Antibody design against ribosomal protein bL21

The target was bL21, a protein of the large ribosomal subunit, from Sulfurovum sp.

Target sequence: MYAIIKASGQQFKVQEGDIICFDNMGLEPKSAVEFKEVLAVDNGELTVGTPFVEGAVVKGEVINEGRDKKVIIYKKRRRKDSKLKRGFRRDFTRVRITKIA

The binder was an antibody Fv with this starting sequence: VH: QVQLVESGGGVVRPGRSLRLSCAASGFTFSIAGMNWVRQAPGKGLEWVAYISMDGRDKYYRDSVKGRFTISRDDSKNTLYLQMNSLRTEDTAVYYCARSANIYIIGKTRMGPLFVWGLGTTVTVSS VL: DIVMTQSPLSLSVTPGEPASISCRSSQSLEDSYGFDYLDWYLQKPGHSPQLLIYLVDNRESGVPDRFSGSGSGTEYTLKISRVEAEDVGVYYCMQTVETPVTFGQGTKLEIK

This is the structural model for those sequences.
């Protein structure tokens, strides 16, 4: 059994036990989460939504959060009063898929 | 009711071949990353090979490269390990194992081995 | 290849006492997102291995809360707060940050 879900502007084909990195949700580890934007469910027979499968939900449990680690980039023009130092980072929430209903 | 069942083990002489099979049930096999892990008698666990869900990525431990081939038949829900040119050091229990897929933006990584088979015994002796 | 080194290799524990198993890697298990790829497995006598703790500190479904994991970078620890008879077996750490996937040597836990 698997589902295709829409989250964070992306589509994921998932089944129970899989781990997905989503945009940060600000949730503590062990938090329950639900994904109701289910585009399709296949439990031996494929059900496709228009756009979502009515009544379908994908449940998950938060594992942890992390940040995308980037090389620090200096702006090309460097003046003594305009130094810009940046790490480009993207925060993620990792979720383990626990149930597709 | 998730289950992995290995078969095809046996006693063979060095230089011979065996093909191991792993029958999968209770999950959608076609989107699962699959592995072989072995354990020599009285020894620890040793990862052997991995195959991605679409079969495009195959990885092997160095000691089996060129001799072993991992493959899958999604229409039969079956994982295979073709073992050629067997050596005595290949003697082990061979486990089939499903790895979690870890979906990161733009790619998928192999995750923990959360489903294990019962194992099938391969003995290579003269 | 990443070498995984467990310590101790053997452990004899009185029931009810804590146990601690360490796992050291020859290089960082951290990916570019700051996630560490270290899992723990238990192989009970006569059984297949089973996942115990995944991604450093997450208990697999059905694993008692007396088991906990911690660590980062190159050093990781599995702790059992109070050892019970059913905890006997061999414990393995495993990294999946890069191929080839590698296990530690195993730590045999016995009841005294």
């Amino acid at each position: 059994m698997y589902a295709i879900i829409k989250a964070s502007g992306q589509q994921f084909k998932v089944q129970e036990g899989d781990i997905i990195c989503f945009d940060n949700m600000g949730l503590e580890p062990k938090s329950a989460v639900e994904f109701k934007e289910v585009l399709a469910v296949d439990n031996g027979e494929l059900t496709v939504g228009t756009p979502f499968v009515e009544g379908a939900v994908v449940k998950g449990e938060v594992i942890n959060e992390g940040r995308d680690k980037k090389v620090i980039i200096y702006k090309k023009r460097r003046r003594k009063d305009s130094k810009l130092k940046r790490g480009f980072r993207r925060d993620f929430t990792r979720v383990r898929i626990t149930k597709i209903a | 009711q998730v289950q992995l069942v290995e078969s095809g083990g046996g006693v063979v002489r060095p230089g011979r071949s065996l093909r191991l099979s792993c029958a999968a049930s209770g999950f959608t096999f076609s989107i699962a990353g699959m592995n072989w892990v072995r354990q020599a008698p009285g020894k620890g666990l040793e990862w052997v090979a991995y195959i991605s869900m679409d079969g495009r990525d195959k990885y092997y431990r160095d000691s089996v490269k060129g001799r072993f081939t991992i493959s899958r038949d999604d229409s039969k829900n079956t994982l295979y390990l073709q073992m050629n040119s067997l050596r005595t050091e290949d003697t082990a229990v061979y486990y089939c194992a499903r790895s979690a897929n870890i979906y990161i933006i733009g790619k998928t990584r192999m995750g923990p081995l959360f489903v294990w088979g019962l194992g099938t015994t391969v003995t290579v002796s003269s | 290849d990443i070498v995984m080194t467990q310590s101790p290799l053997s452990l004899s524990v009185t029931p009810g006492e804590p146990a601690s198993i360490s796992c050291r890697s020859s290089q960082s298990l951290e990916d570019s997102y700051g996630f560490d790829y270290l899992d723990w497995y238990l192989q009970k006598p006569g059984h297949s291995p089973q996942l115990l703790i995944y991604l450093v500190d997450n208990r697999e479904s059905g694993v008692p809360d007396r088991f906990s994991g911690s660590g980062s970078g190159t050093e990781y620890t599995l702790k059992i707060s109070r050892v019970e008879a059913e905890d006997v077996g061999v414990y393995y750490c495993m990294q999946t940050v890069e191929t080839p996937v590698t296990f530690g040597q195993g730590t045999k836990l016995e009841i005294k």

The site on the target comprised strand residues Y2, F12 to V14, G17 to C21, K30, I63, R67, R94 and R96, with loop residues M1, Q15, E16, D68 and K69. Residues were numbered sequentially along each chain, without an antibody numbering scheme.

Each round was compared with the parent, meaning the best design up to that point, and its mutations were discarded unless described as kept. All structures and binding effects were computed, and only experiments could confirm them.

Round 1. The mutations were heavy I104->V + heavy P112->L in CDR-H3, together with light R59->Y + light E60->A in CDR-L2. The starting antibody could not be placed reliably on the target, so the old residues had no assignable contacts. The variant underperformed in silico. Its placement was also uncertain, leaving no structural explanation.

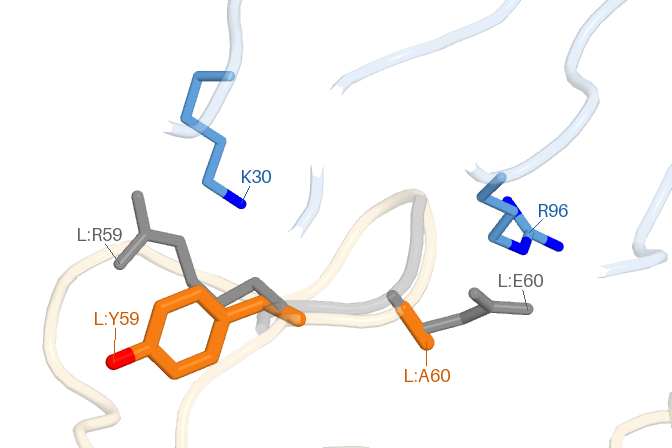
Light R59->Y + light E60->A are shown with target K30 and R96, with old side chains in gray, new ones in orange and target residues in blue. Throughout, dashed lines are the polar contacts of just the one model drawn; only those that persist from model to model count as bonds in the text.

Round 2. Heavy S99->A + light F35->M changed CDR-H3 and CDR-L1, again at residues without known partners. The pair was strongly favored by the calculation and became the parent. The antibody now had a defined position, with light M35 against target R94 and heavy A99 making no persistent contact. Flexible methionine may have suited the long arginine side chain, while alanine may have shaped its own loop, but this round could not separate the two.

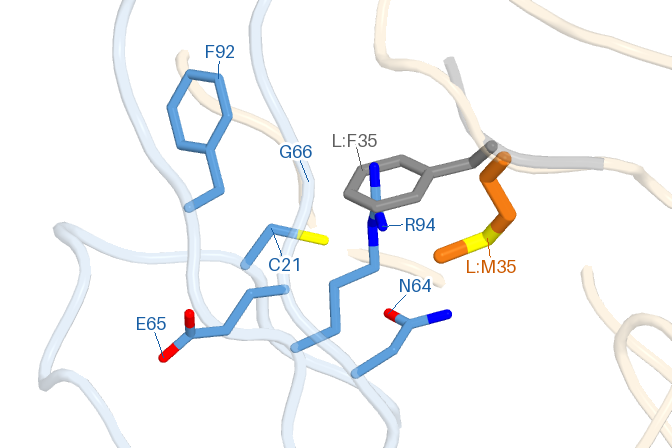
Light F35->M is shown with target C21, N64, E65, G66, F92 and R94.

Round 3. Light S32->E replaced a CDR-L1 serine that lay against target K70 and shared a backbone hydrogen bond with target K69. Predicted affinity was essentially unchanged. The glutamate only grazed those lysines, so its charge apparently found no firm partner. Elsewhere, gains such as heavy I104 meeting target C21 came with losses such as light Y54 leaving target R96.

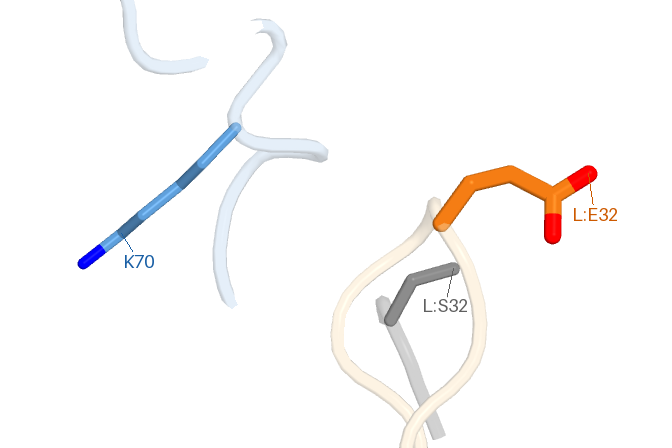
Light S32->E is shown with target K70.

Round 4. Heavy T108->V exchanged a hydroxyl for a methyl group at a CDR-H3 position with no lasting target contact. The calculation was indifferent. Valine did not engage the target either, which probably explained why the change in polarity mattered little.

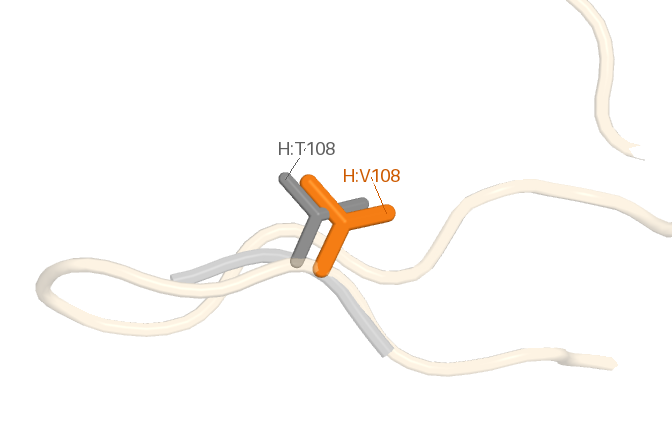
Heavy T108->V is shown, with no target residue near enough to draw.

Round 5. Heavy F27->H + light S32->K altered a CDR-H1 phenylalanine that brushed target Q15 and the serine beside target K69 and K70. The pair was expected to reduce affinity. Heavy H27 bonded backbone to backbone with target M1 and touched target N43 and G44, while neighboring heavy T28 lost its hydrogen bond to that methionine. Light K32 stayed against target K70 but lost the backbone bond. Either the disturbed CDR-H1 or a positive charge placed beside lysines could have been responsible.

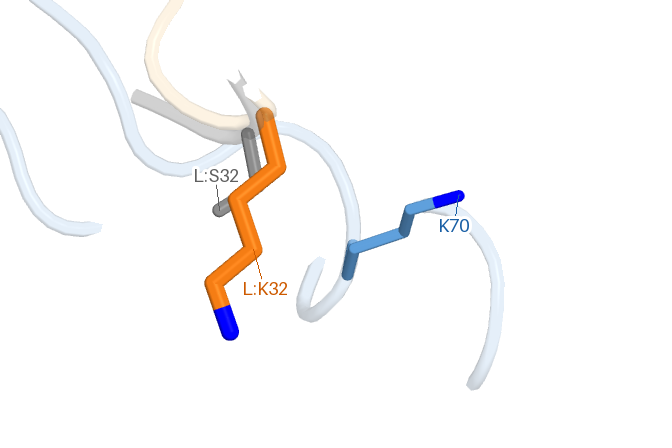
Light S32->K is shown with target K70.

Round 6. Heavy I31->F enlarged a CDR-H1 side chain nestled against target Y2, K13 and Q15. The variant matched the parent in silico. The ring kept the first two contacts, and heavy T28 gained a hydrogen bond to target Q15, although heavy Y103 lost its hold on target F12 and K13. This patch seemed to accept either hydrophobic residue without rewarding extra bulk.

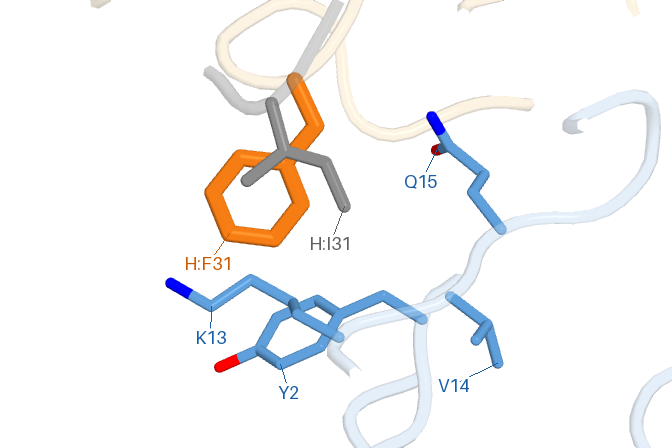
Heavy I31->F is shown with target Y2, K13, V14 and Q15.

Round 7. Heavy R98->N shortened a CDR-H3 arginine that rested on target Q15, hydrogen-bonded to the backbone of target E16 and formed a salt bridge with target D18. Modelled affinity hardly moved. Asparagine maintained none of these interactions, suggesting that their net value was small. Exposed salt bridges often contribute little, because both charges must give up water to pair.

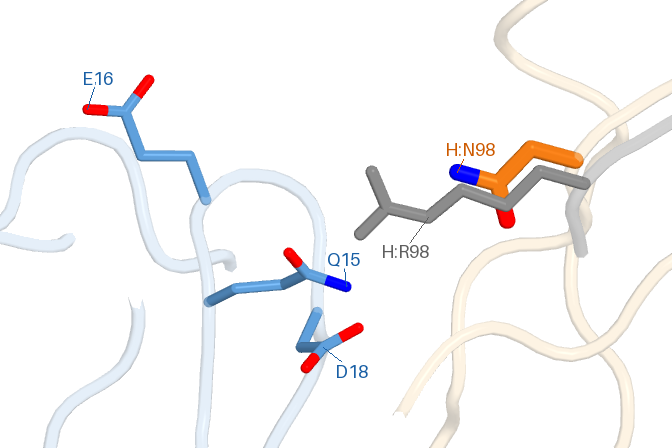
Heavy R98->N is shown with target Q15, E16 and D18.

Round 8. Light M35->F restored the original phenylalanine where methionine lay against target R94. The calculation disfavored the reversal. The ring reached target C21 and F92 as well as R94, but light Y33 lost target F92 and light Y54 lost target R96. The rigid ring may have gained contacts at its neighbors' expense. This single mutation supported a role for methionine in the gain of round 2.

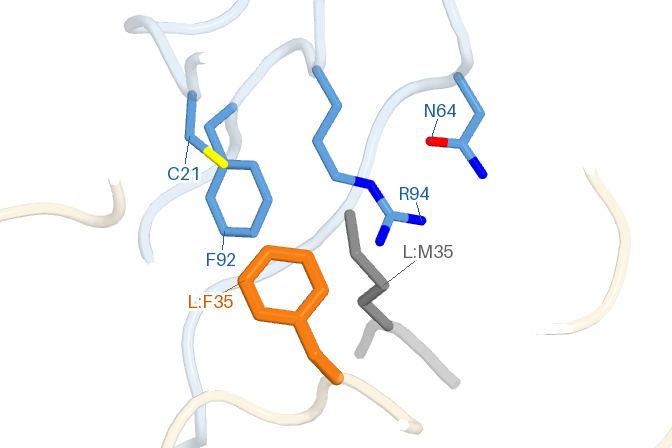
Light M35->F is shown with target C21, N64, F92 and R94.

Round 9. The combination was heavy A32->S + light S32->D + light M35->F + light N58->S. In that order, the old residues grazed target Q15, engaged target K69 and K70, leaned on target R94 and covered target I63. The result was a computed tie. Heavy S32 hydrogen-bonded to target Q15, light D32 added a salt bridge to target K70, and light F35 spread over target N64 to G66, F92 and R94. Light S58 scarcely reached target I63. The new polar bonds may have offset a cost of phenylalanine, though their effects were not isolated.

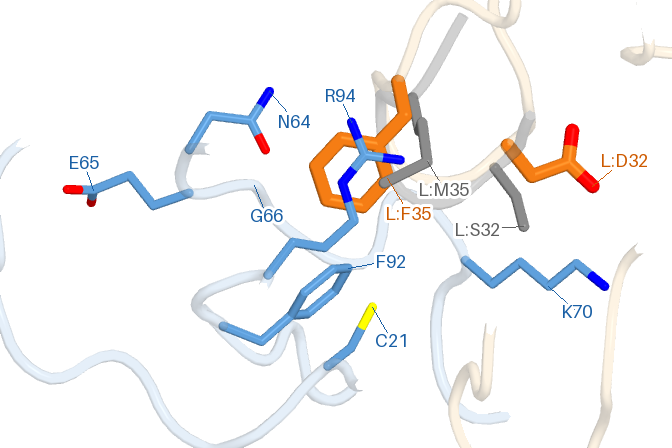
Light M35->F + light S32->D are shown with target C21, N64, E65, G66, K70, F92 and R94.

Round 10. Heavy N101->F replaced a CDR-H3 asparagine that sat against target D18 and used its backbone to hydrogen-bond with target D18 and I19. The mutation was expected to reduce affinity sharply. No reliable binding arrangement remained. Although the bonds came from the backbone, they probably depended on a compact polar side chain that fitted beside the aspartate where a bulky ring could not.

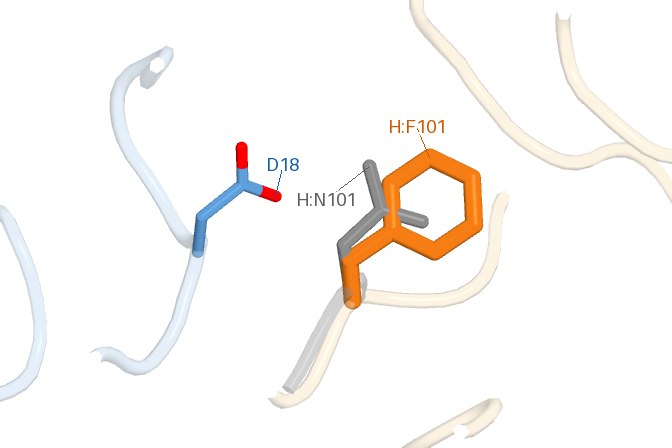
Heavy N101->F is shown with target D18.

Round 11. This round combined heavy T28->Q + heavy I102->Y + heavy G106->D + light S32->E. The threonine had contacted target M1, Y2 and Q15, the isoleucine target I19, the glycine target Q10 faintly, and the serine target K69 and K70. In silico, the set underperformed. Heavy Y102 gained a hydrogen bond to target R94 and light E32 a salt bridge to target K70, while heavy D106 found no partner. However, hydrogen bonds were lost from heavy position 28 to target M1, heavy N101 to target D18 and light position 32 to target K69. Those losses may have outweighed the additions.

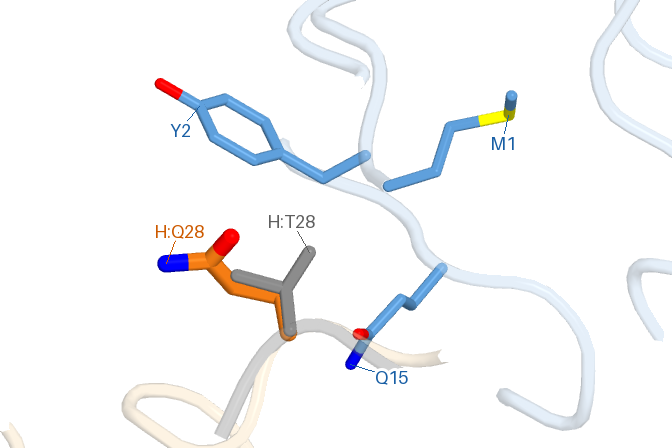
Heavy T28->Q is shown with target M1, Y2 and Q15.

Round 12. Heavy I102->E put a charge in place of the isoleucine resting on target I19. It was disfavored by the calculation. Glutamate still touched that residue and formed a salt bridge with target R94, but heavy N101 lost its hydrogen bond to target D18, and heavy Y103 lost target F12 and K13. The same heavy N101 bond had disappeared in round 11, suggesting that isoleucine helped to seat this stretch of CDR-H3.

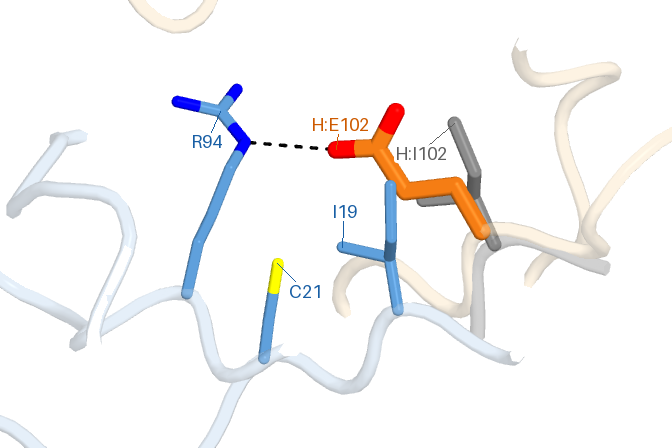
Heavy I102->E is shown with target I19, C21 and R94.

Round 13. Light S32->D, now alone, changed the serine that bonded to the backbone of target K69 and touched target K70. It slightly outperformed the parent in silico and was kept. Aspartate lay against target K69 without the salt bridge of round 9, and heavy Y103 lost contact with target F12 and V14. General attraction to the lysines was a possible reason, but the contacts did not explain the gain.

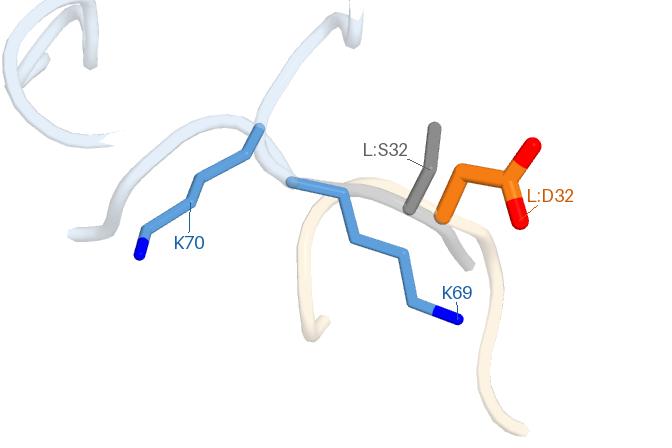
Light S32->D is shown with target K69 and K70.

Round 14. Heavy A32->H introduced a ring at a CDR-H1 alanine that only skimmed target Q15. The calculation heavily disfavored it, and the antibody could no longer be placed with confidence. Since serine had been tolerated within round 9, the likely problem was size. A residue with little target contact could still have had little room to grow.

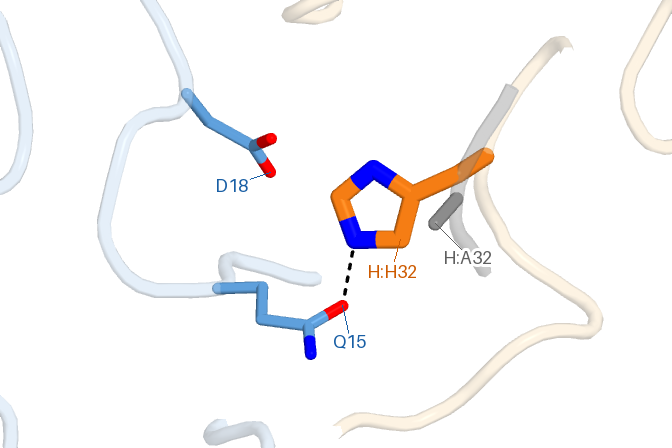
Heavy A32->H is shown with target Q15 and D18.

Round 15. Heavy K107->E + light D32->E reversed a CDR-H3 charge that had no stable target partner and lengthened the aspartate touching target K69. Expected affinity stayed about level. Heavy E107 remained unengaged, while light E32 kept the contact and added a backbone bond to the same lysine. Light Y54 lost target I19, perhaps cancelling any benefit.

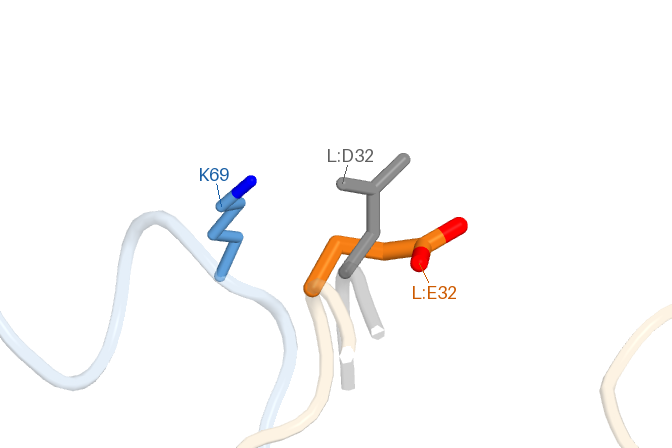
Light D32->E is shown with target K69.

Round 16. The set was heavy I105->G + heavy K107->E + light D32->E + light T96->S. The isoleucine had brushed target D68 and R90 and the aspartate had touched target K69, whereas the lysine and the CDR-L3 threonine had no regular partners. The set was expected to enhance affinity slightly, and all four mutations were kept. Light E32 grazed target D68 and K69, the other new residues made no lasting contact, and heavy I104 settled against target C21. Comparison with round 15 pointed to heavy G105, light S96 or both, with glycine possibly letting CDR-H3 relax.

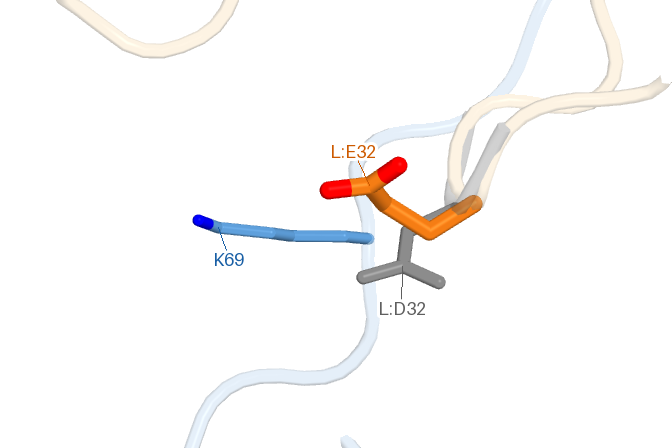
Light D32->E is shown beside target K69.

Round 17. Light D57->S removed a CDR-L2 charge that did not engage the target. The variant was neither favored nor disfavored by the calculation. Serine was likewise unengaged, and new hydrogen bonds from light Y33 to target R67 and light Y54 to target R96 brought no evident benefit.

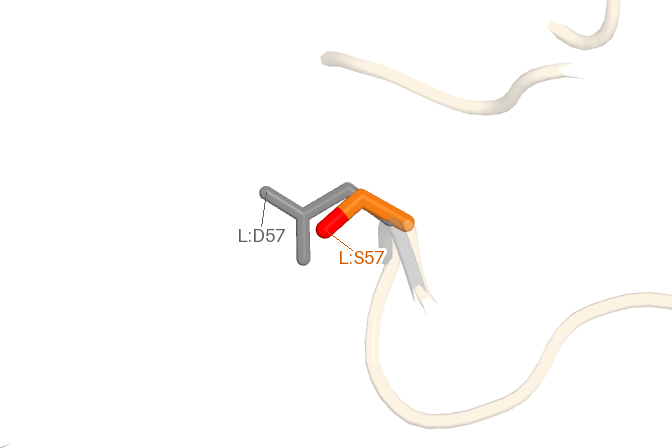
Light D57->S is shown, with no target residue within drawing range.

Round 18. Light D36->T replaced a CDR-L1 aspartate with no consistent target contact. The calculation slightly favored it, and it was kept. Threonine made no such contact either, but nearby light G34 gained a backbone hydrogen bond to target R94, and heavy R98 returned to target Q15. The effect was probably indirect, through the shape of CDR-L1.

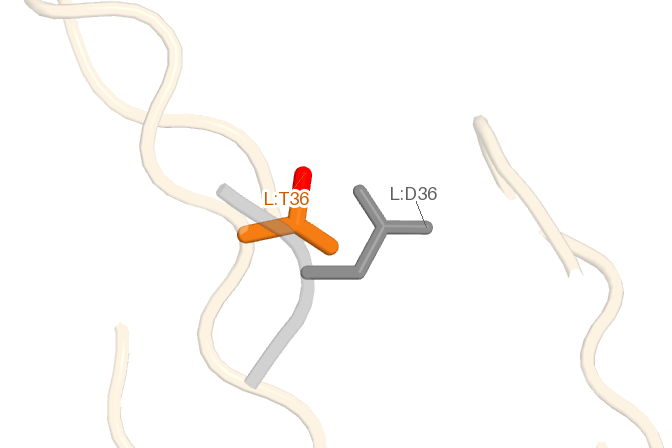
Light D36->T is shown, with no target residue close enough to include.

The best design came from round 18 and carried heavy S99->A + heavy I105->G + heavy K107->E + light S32->E + light F35->M + light D36->T + light T96->S. It far outperformed the starting antibody in silico, although its predicted interface was only moderately confident.

Final sequence: VH: QVQLVESGGGVVRPGRSLRLSCAASGFTFSIAGMNWVRQAPGKGLEWVAYISMDGRDKYYRDSVKGRFTISRDDSKNTLYLQMNSLRTEDTAVYYCARAANIYIGGETRMGPLFVWGLGTTVTVSS VL: DIVMTQSPLSLSVTPGEPASISCRSSQSLEDEYGMTYLDWYLQKPGHSPQLLIYLVDNRESGVPDRFSGSGSGTEYTLKISRVEAEDVGVYYCMQSVETPVTFGQGTKLEIK

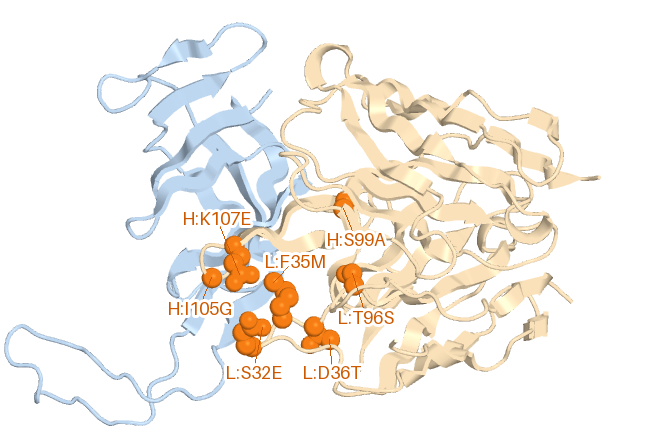
The whole final complex is shown with the target in pale blue, the binder in pale orange and side chains that differ from the start as orange spheres.

The predictions favored a binder that laid CDR-H3 along a target strand, with the backbones of heavy N101 and Y103 pairing with target I19 and C21. They preferred compact, polar asparagine at heavy 101 and hydrophobic isoleucine at heavy 102. Heavy Y103, which was never mutated, covered target F12, V14, D18 and I20. Alongside it, heavy T28 and a hydrophobic residue at heavy 31 met the patch around target Y2 and Q15, and heavy 32 appeared to need a small side chain.

On the light chain, the predictions favored methionine at 35 against target R94, with mild preferences for an acidic residue at 32 near target K69 and for threonine at 36. Light Y54, N58 and E60 completed the modelled interface around target I63 and R96. The clearest things to avoid were bulky rings at heavy 32 and 101, followed by glutamate at heavy 102 and phenylalanine at light 35. Extra contacts and salt bridges did not reliably enhance predicted affinity, especially when existing backbone hydrogen bonds were lost along the way.